Client: The target is the transcription antitermination factor NusB from Lactobacillus: MNQHESRKVAMQAVYLANQELDLSAEDVEAKVVATLNLKQLSAYSKKLVEGVLENREDLQSELTNHLKKGWRLERVSQIVVAIMEVALFEIK
The starting design is a 73-residue minibinder: QSEFDKAYKKFRKRVSKKSKHPISKKYDTKMKGIYELFWSIVEDSSDPDLIYEQFLSLLLGIMVAVIKKNNNN

A model of the two together, with the target as the first chain:
């Protein structure tokens, strides 16, 4: 699995996690593997998913600081939020 | 190469201009990978203009801030 595919899988996992906040990182990883019919997550995907979930509050706070005035994160497309959480974690 | 490359090059230029610094290969590689992921997802969106605006605004603001911090403004 190349880096592009690994990022896409990680984004899909984060998207799932943002919809079901009670899931552990382990549960999120198992669900995305089953949903996408994968044998397993790549090491890169796993690093991204776990890194984002461990830092979710800080990542979302930083994203909020870059929104247009008057916008709330919940009004942003959840696809964009998931992409940006992965992106921000990877940039840092 | 056509539409993606043109769009990404334009975005990269905006980042460099607003940050007032050239973009290192490290950040270019990461930023391009993120932009490519977004590009591959958005084409089936029901509101692609809004999603483009949200993504580009966030990524631009974050990359400008990161580049400025890395160069001690």
């Amino acid at each position: 699995m190349n880096q592009h595919e690994s990022r896409k899988v990680a984004m899909q996992a984060v998207y799932l996690a943002n919809q079901e906040l009670d899931l552990s990182a382990e549960d999120v990883e198992a669900k995305v593997v089953a949903t996408l019919n994968l044998k397993q997550l790549s090491a890169y995907s796993k690093k991204l998913v776990e890194g984002v979930l461990e830092n979710r509050e800080d990542l979302q706070s930083e994203l909020t600081n870059h929104l247009k005035k008057g916008w709330r994160l919940e009004r942003v497309s959840q696809i964009v939020v998931a992409i940006m959480e992965v992106a921000l974690f990877e940039i840092k | 190469q056509s539409e993606f490359d043109k769009a990404y090059k334009k975005f990269r230029k905006r980042v460099s201009k607003k940050s007032k610094h050239p973009i290192s290969k490290k950040y270019d590689t990461k930023m391009k990978g993120i932009y490519e992921l977004f590009w591959s997802i958005v084409e089936d969106s029901s509101d692609p203009d809004l999603i483009y605006e949200q993504f580009l605004s966030l990524l631009l603001g974050i990359m400008v801030a990161v580049i400025k911090k890395n160069n001690n403004n």
Where does it sit?

Consultant: Its second helix lies against target His4, Arg7, Lys8, Ile83 and Ala87. Its third crosses target Val80, Met84 and Ile91 and reaches His66, Leu67 and Lys68. All structures here, and every gain, loss or tie, are computed rather than measured.

Client: I'll name binder residues first, then the target residues they touch. What about p.Gln54Asn + p.Leu58Lys? Gln54 meets Val76, Val80 and the Ser77 backbone; Leu58 meets His66, Leu67 and Met84.

Consultant: Predicted binding is much weaker. Asn54 keeps no steady contact, and Lys58 lies against target Leu67, Trp71 and Met84. Shorter reach and a charge in greasy surroundings could both hurt.

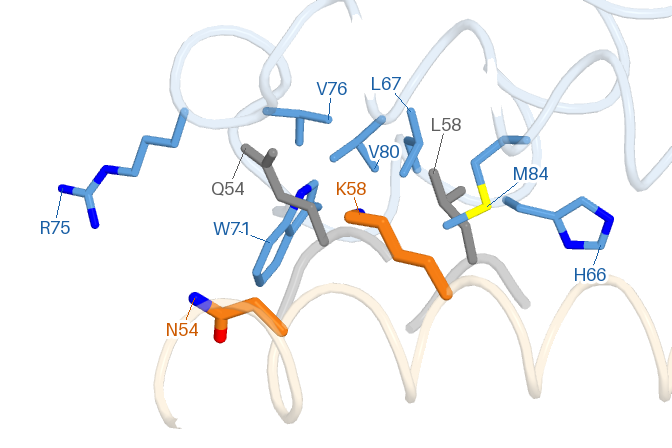
Substitutions p.Leu58Lys + p.Gln54Asn near target Leu67, Val76 and Met84, with old side chains gray, new ones orange and target residues blue. The close-ups each come from a single predicted structure, whose polar contacts are dashed; the description keeps to bonds found in a majority of the models.

Client: And p.Ser40Asp + p.Ile62Val? Ser40 grazes His4; Ile62 rests on His66 and Leu88.

Consultant: This variant comes out ahead in the prediction and becomes the parent, the design that edits build on. Asp40 hydrogen-bonds to target His4, while Val62 meets His66 and Met84. The new bond may help, though the substitutions aren't separated.

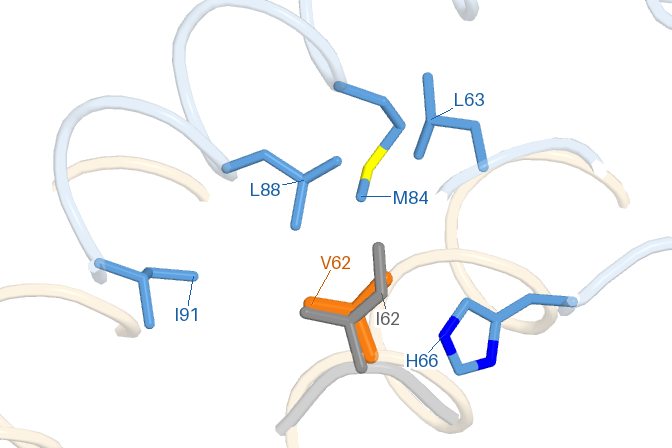
Substitution p.Ile62Val among target His66, Met84 and Leu88.

Client: Next is p.Glu36Tyr + p.Leu59Ile + p.Gly61Glu. Glu36 touches His4, Leu59 touches Met84, and Gly61 skims His66.

Consultant: Computed binding is about level, so the parent stays. Tyr36 and Ile59 keep the same partners, and Glu61 settles against target His66 without evident benefit.

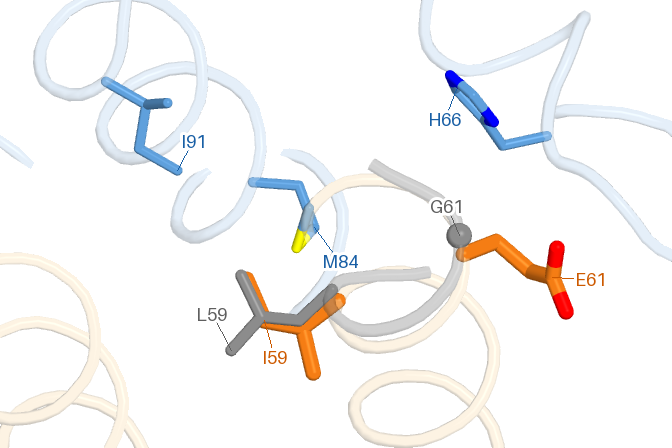
Substitutions p.Leu59Ile + p.Gly61Glu near target His66 and Met84.

Client: What of p.Glu36Pro + p.Asp40Glu + p.Leu59Lys? Glu36 and Asp40 contact His4; Leu59 contacts Met84.

Consultant: This is predicted to destabilize the complex severely, and the binder can't be placed reliably. Proline may disrupt its helix, and lysine probably suits the nonpolar patch poorly.

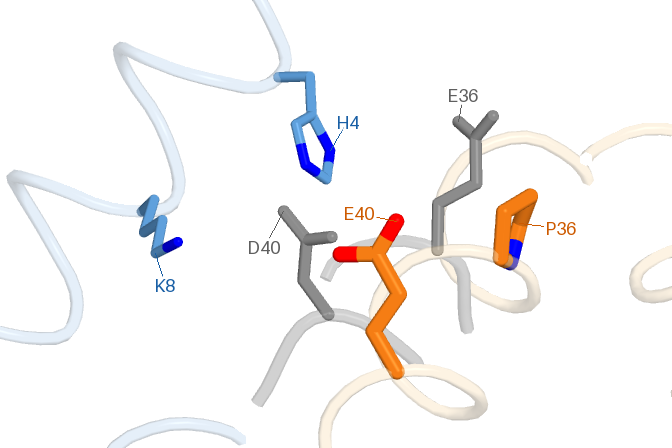
Substitutions p.Asp40Glu + p.Glu36Pro, overlaid on the parent's pose, beside target His4 and Lys8.

Client: How about p.Ser2Lys + p.Leu58Ile? Ser2 has no steady partner; Leu58 touches His66, Leu67 and Met84.

Consultant: It comes out behind in the prediction. Lys2 makes no lasting contact, Ile58 trades target His66 for Leu63, and binder Phe55 loses Val80. With other contacts gained, the cause is unclear.

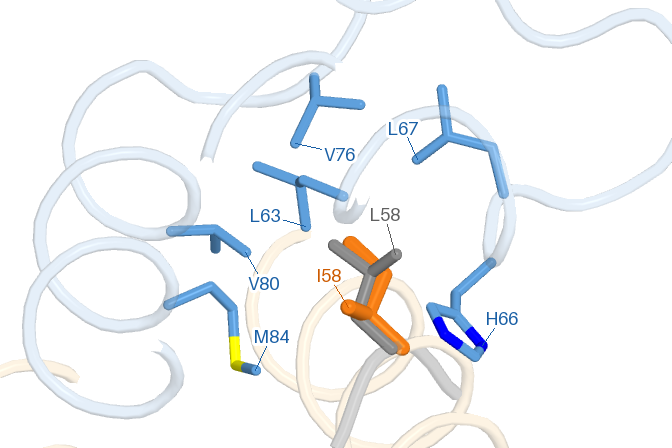
Substitution p.Leu58Ile among target Leu63, His66, Leu67 and Met84.

Client: Then p.Gly33Ser + p.Glu36Asp + p.Val66Ala? Gly33 grazes Arg7, Glu36 touches His4, and Val66 touches Ile91.

Consultant: Predicted binding is essentially unchanged, and the parent stands. All the new side chains merely brush those partners, suggesting that close contact at binder positions 36 and 66 is dispensable.

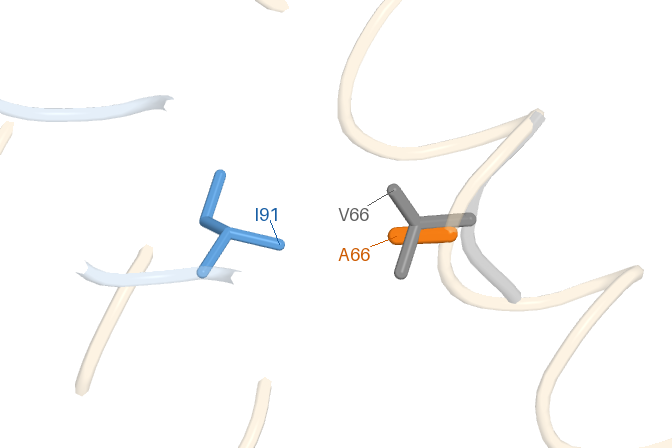
Substitution p.Val66Ala beside target Ile91.

Client: Consider p.Ile34Val + p.Glu36Pro + p.Phe55Leu. Ile34 sits on Ala87, Glu36 on His4, and Phe55 on Val80, Ile83 and Met84.

Consultant: Computed binding goes down sharply. Val34 keeps its partner, Pro36 hardly reaches His4, and Leu55 loses target Met84. Either the missing ring or a proline within the helix could be responsible.

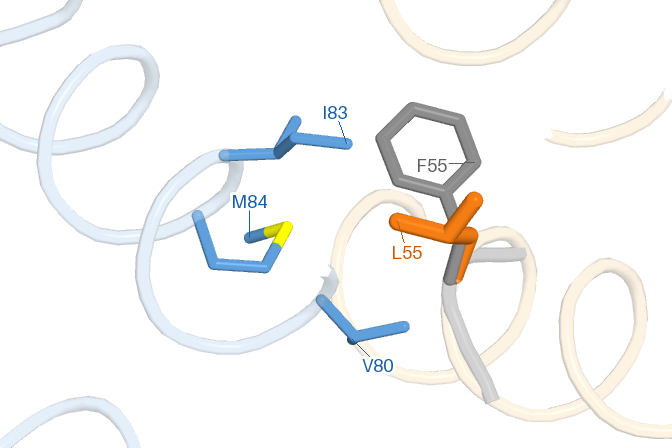
Substitution p.Phe55Leu against target Val80, Ile83 and Met84.

Client: And p.Ile41Thr + p.Gly61Ser + p.Val66Ile? Ile41 contacts Met11 and Ile83, Gly61 skims His66, and Val66 contacts Ile91.

Consultant: The prediction is roughly a tie, leaving the parent in place. Thr41 swaps target Met11 for Ile79, Ser61 hydrogen-bonds to His66, and Ile66 only grazes Ile91. Gains and losses may cancel.

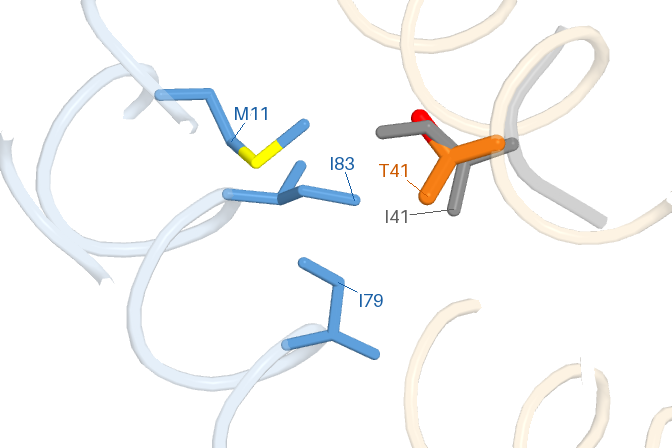
Substitution p.Ile41Thr near target Met11, Ile79 and Ile83.

Client: What about p.Gly33Glu + p.Glu36Gln + p.Leu37Tyr? Gly33 brushes Arg7, Glu36 touches His4, and Leu37 lies on Arg7, Lys8 and Met11.

Consultant: The variant falls far behind in the prediction, despite a salt bridge from Glu33 to target Arg7. Gln36 keeps His4, but Tyr37 shifts from Arg7 to Ile83, and binder Lys30 loses its hydrogen bond to the target's Glu90 backbone. Added bulk may displace the helix.

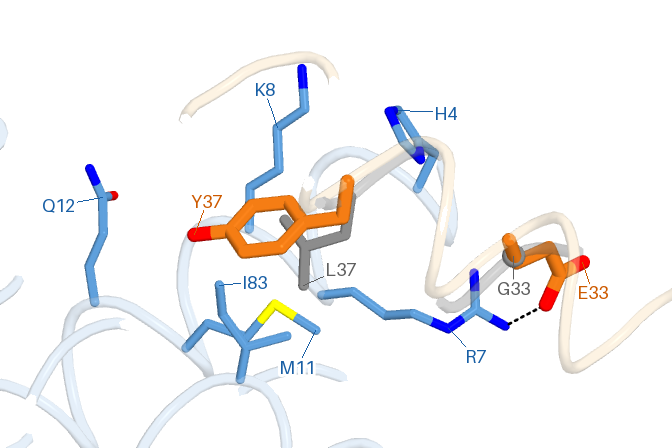
Substitutions p.Leu37Tyr + p.Gly33Glu near target Arg7, Lys8, Met11 and Ile83.

Client: Next, p.Ile34Val + p.Phe38Leu + p.Phe55Gln. Ile34 touches Ala87, Phe38 touches Ile83, and Phe55 spans Val80, Ile83 and Met84.

Consultant: Predicted binding is far weaker. Val34 and Leu38 keep their partners, but Gln55 retains only target Val80. Uncovering that hydrophobic patch is a plausible cause, although both variants lacking Phe55 also carry Val34.

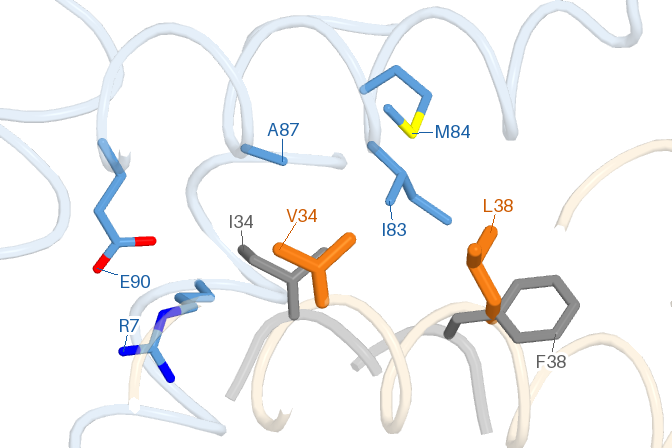
Substitutions p.Ile34Val + p.Phe38Leu near target Ile83 and Ala87.

Client: How does p.Leu59Ala + p.Met63Arg + p.Val66Ala fare? Leu59 covers Met84; Met63 and Val66 cover Ile91.

Consultant: Computed binding goes down. The alanines scarcely reach the target, and Arg63 finds no stable partner. Ala66 was tolerated earlier, so lost nonpolar packing at 59 or 63 seems likelier to matter.

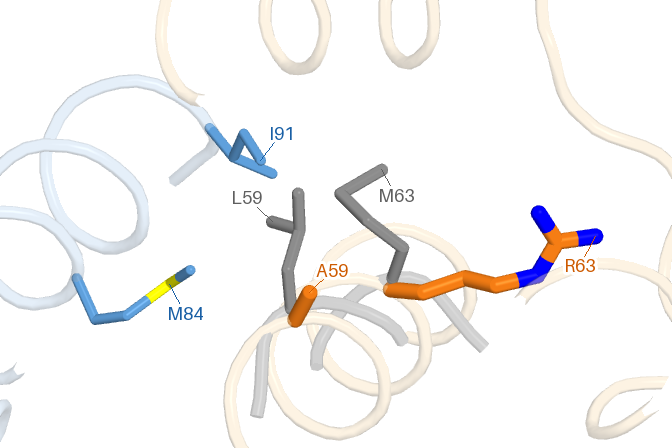
Substitutions p.Leu59Ala + p.Met63Arg facing target Met84 and Ile91.

Client: And p.Ile51Leu + p.Leu59Phe + p.Gly61Ser? Ile51 touches Ser77 and Val80, Leu59 touches Met84, and Gly61 skims His66.

Consultant: This is predicted to stabilize the complex, making it the new parent. Leu51 loosens its contacts, Phe59 spans target Met84 and Ile91, and Ser61 hydrogen-bonds to His66. Ser61 also appeared in a tie, so the ring's wider coverage is an appealing but unproven explanation.

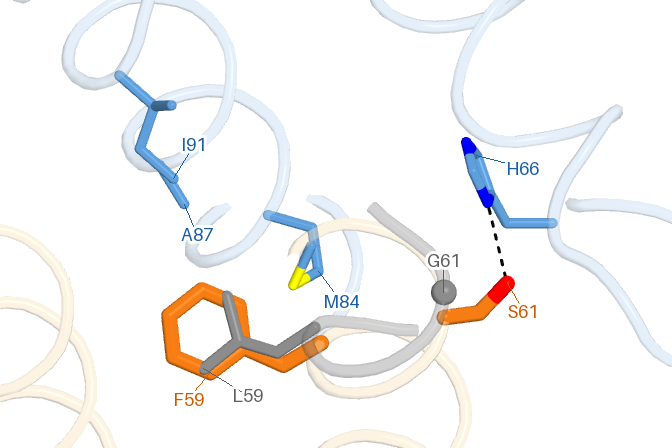
Substitutions p.Leu59Phe + p.Gly61Ser near target His66, Met84 and Ile91.

Client: What of p.Asp40Ser + p.Phe59Ala? Asp40 now hydrogen-bonds to His4 and forms a salt bridge with Lys8; Phe59 covers Met84 and Ile91.

Consultant: Predicted binding is weaker. Ser40 only brushes its partners, and Ala59 loses target Ile91. Both the acid and the ring may contribute, but they leave together.

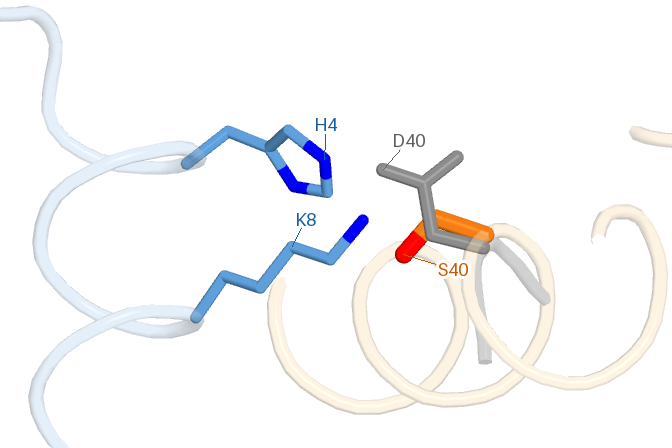
Substitution p.Asp40Ser beside target His4 and Lys8.

Client: Then p.Glu53Leu + p.Ser57Asp + p.Met63Thr? Glu53 forms a salt bridge with Lys68, which Ser57 grazes; Met63 touches Ile91.

Consultant: It comes out behind in the prediction. Leu53 loses contact, Asp57 takes over the bridge, and Thr63 hardly reaches target Ile91. With the bridge replaced, losing methionine's long nonpolar chain may be the cost.

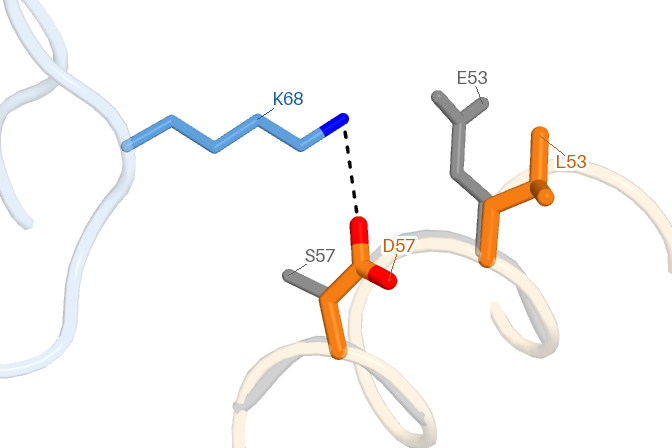
Substitutions p.Ser57Asp + p.Glu53Leu near target Lys68.

Client: How about p.Phe38Met + p.Gln54Asn + p.Ala65Met? Phe38 touches Ile83, Gln54 meets Val76, Val80 and the Ser77 backbone, and Ala65 skims His66.

Consultant: Computed binding drops steeply. Met38 keeps target Ile83 and Met65 rests on His66, but Asn54 loses the hydrogen bond and only grazes Val80. Both Asn54 variants fare badly, suggesting glutamine's extra length matters.

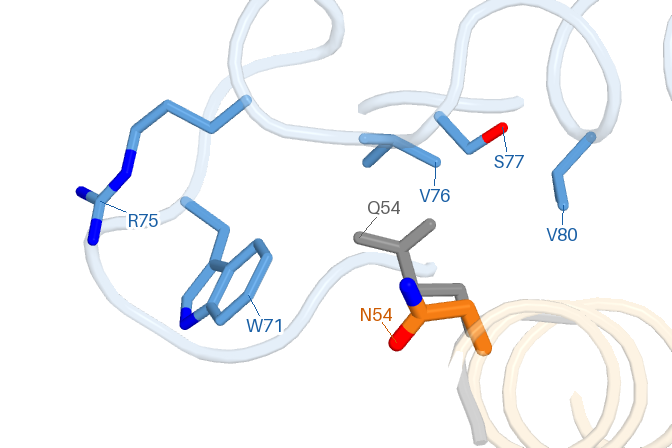
Substitution p.Gln54Asn near target Val76, Ser77 and Val80.

Client: And p.Asp5Glu + p.Leu58Ile + p.Ala65Gln? Asp5 has no steady partner, Leu58 touches His66, Leu67 and Met84, and Ala65 skims His66.

Consultant: Predicted binding is stronger, and these substitutions are kept. Glu5 makes no lasting contact. Ile58 meets target Leu67, Trp71, Val76 and Met84, while Gln65 lies on His66 and hydrogen-bonds to Lys92. Binder Glu53 loses its salt bridge. Ile58 earlier accompanied a decline, so Gln65 or the changed surroundings may explain the gain.

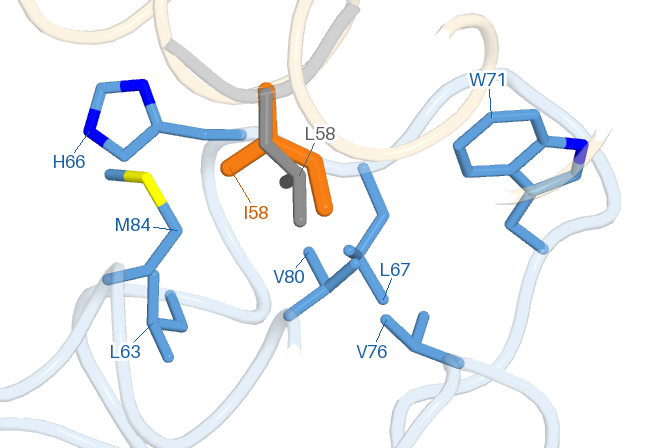
Substitution p.Leu58Ile among target Leu67, Trp71, Val76 and Met84.

Client: Which design is best overall?

Consultant: That last variant, far ahead of the start in the prediction and with a confidently modelled interface. It carries p.Asp5Glu + p.Ser40Asp + p.Ile51Leu + p.Leu58Ile + p.Leu59Phe + p.Gly61Ser + p.Ile62Val + p.Ala65Gln.
Its sequence is: QSEFEKAYKKFRKRVSKKSKHPISKKYDTKMKGIYELFWDIVEDSSDPDLLYEQFLSIFLSVMVQVIKKNNNN

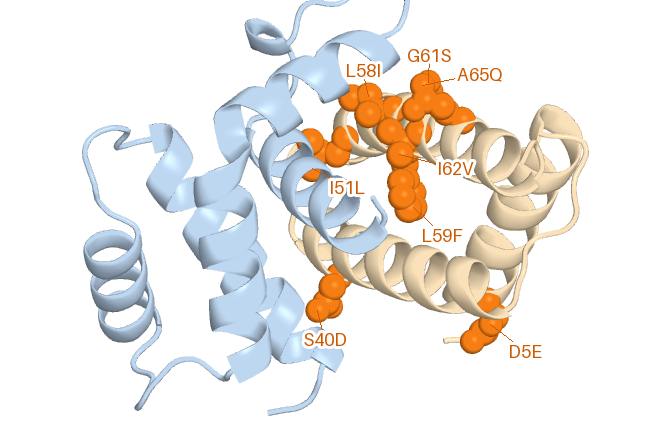
The final complex, with the target pale blue, the binder pale orange and side chains that differ from the start as orange spheres.

Client: So what does this target want?

Consultant: The predictions favor hydrophobic coverage of target Val80, Ile83, Met84 and Ile91, supplied by binder Phe38, Phe55, Phe59 and Met63, with leucine or isoleucine at 58 and Leu37 toward Met11. Around that core, they favor polar side chains that reach a partner: binder Gln54 to the target's Ser77 backbone, Asp40 to His4, Ser61 to His66 and Gln65 to Lys92. Binder positions 36 and 66 look tolerant.

They disfavor proline at 36, asparagine at 54, added bulk at 33 and 37 together, and charged or much smaller residues in the hydrophobic core. Because substitutions come in groups, each of these preferences remains an inference.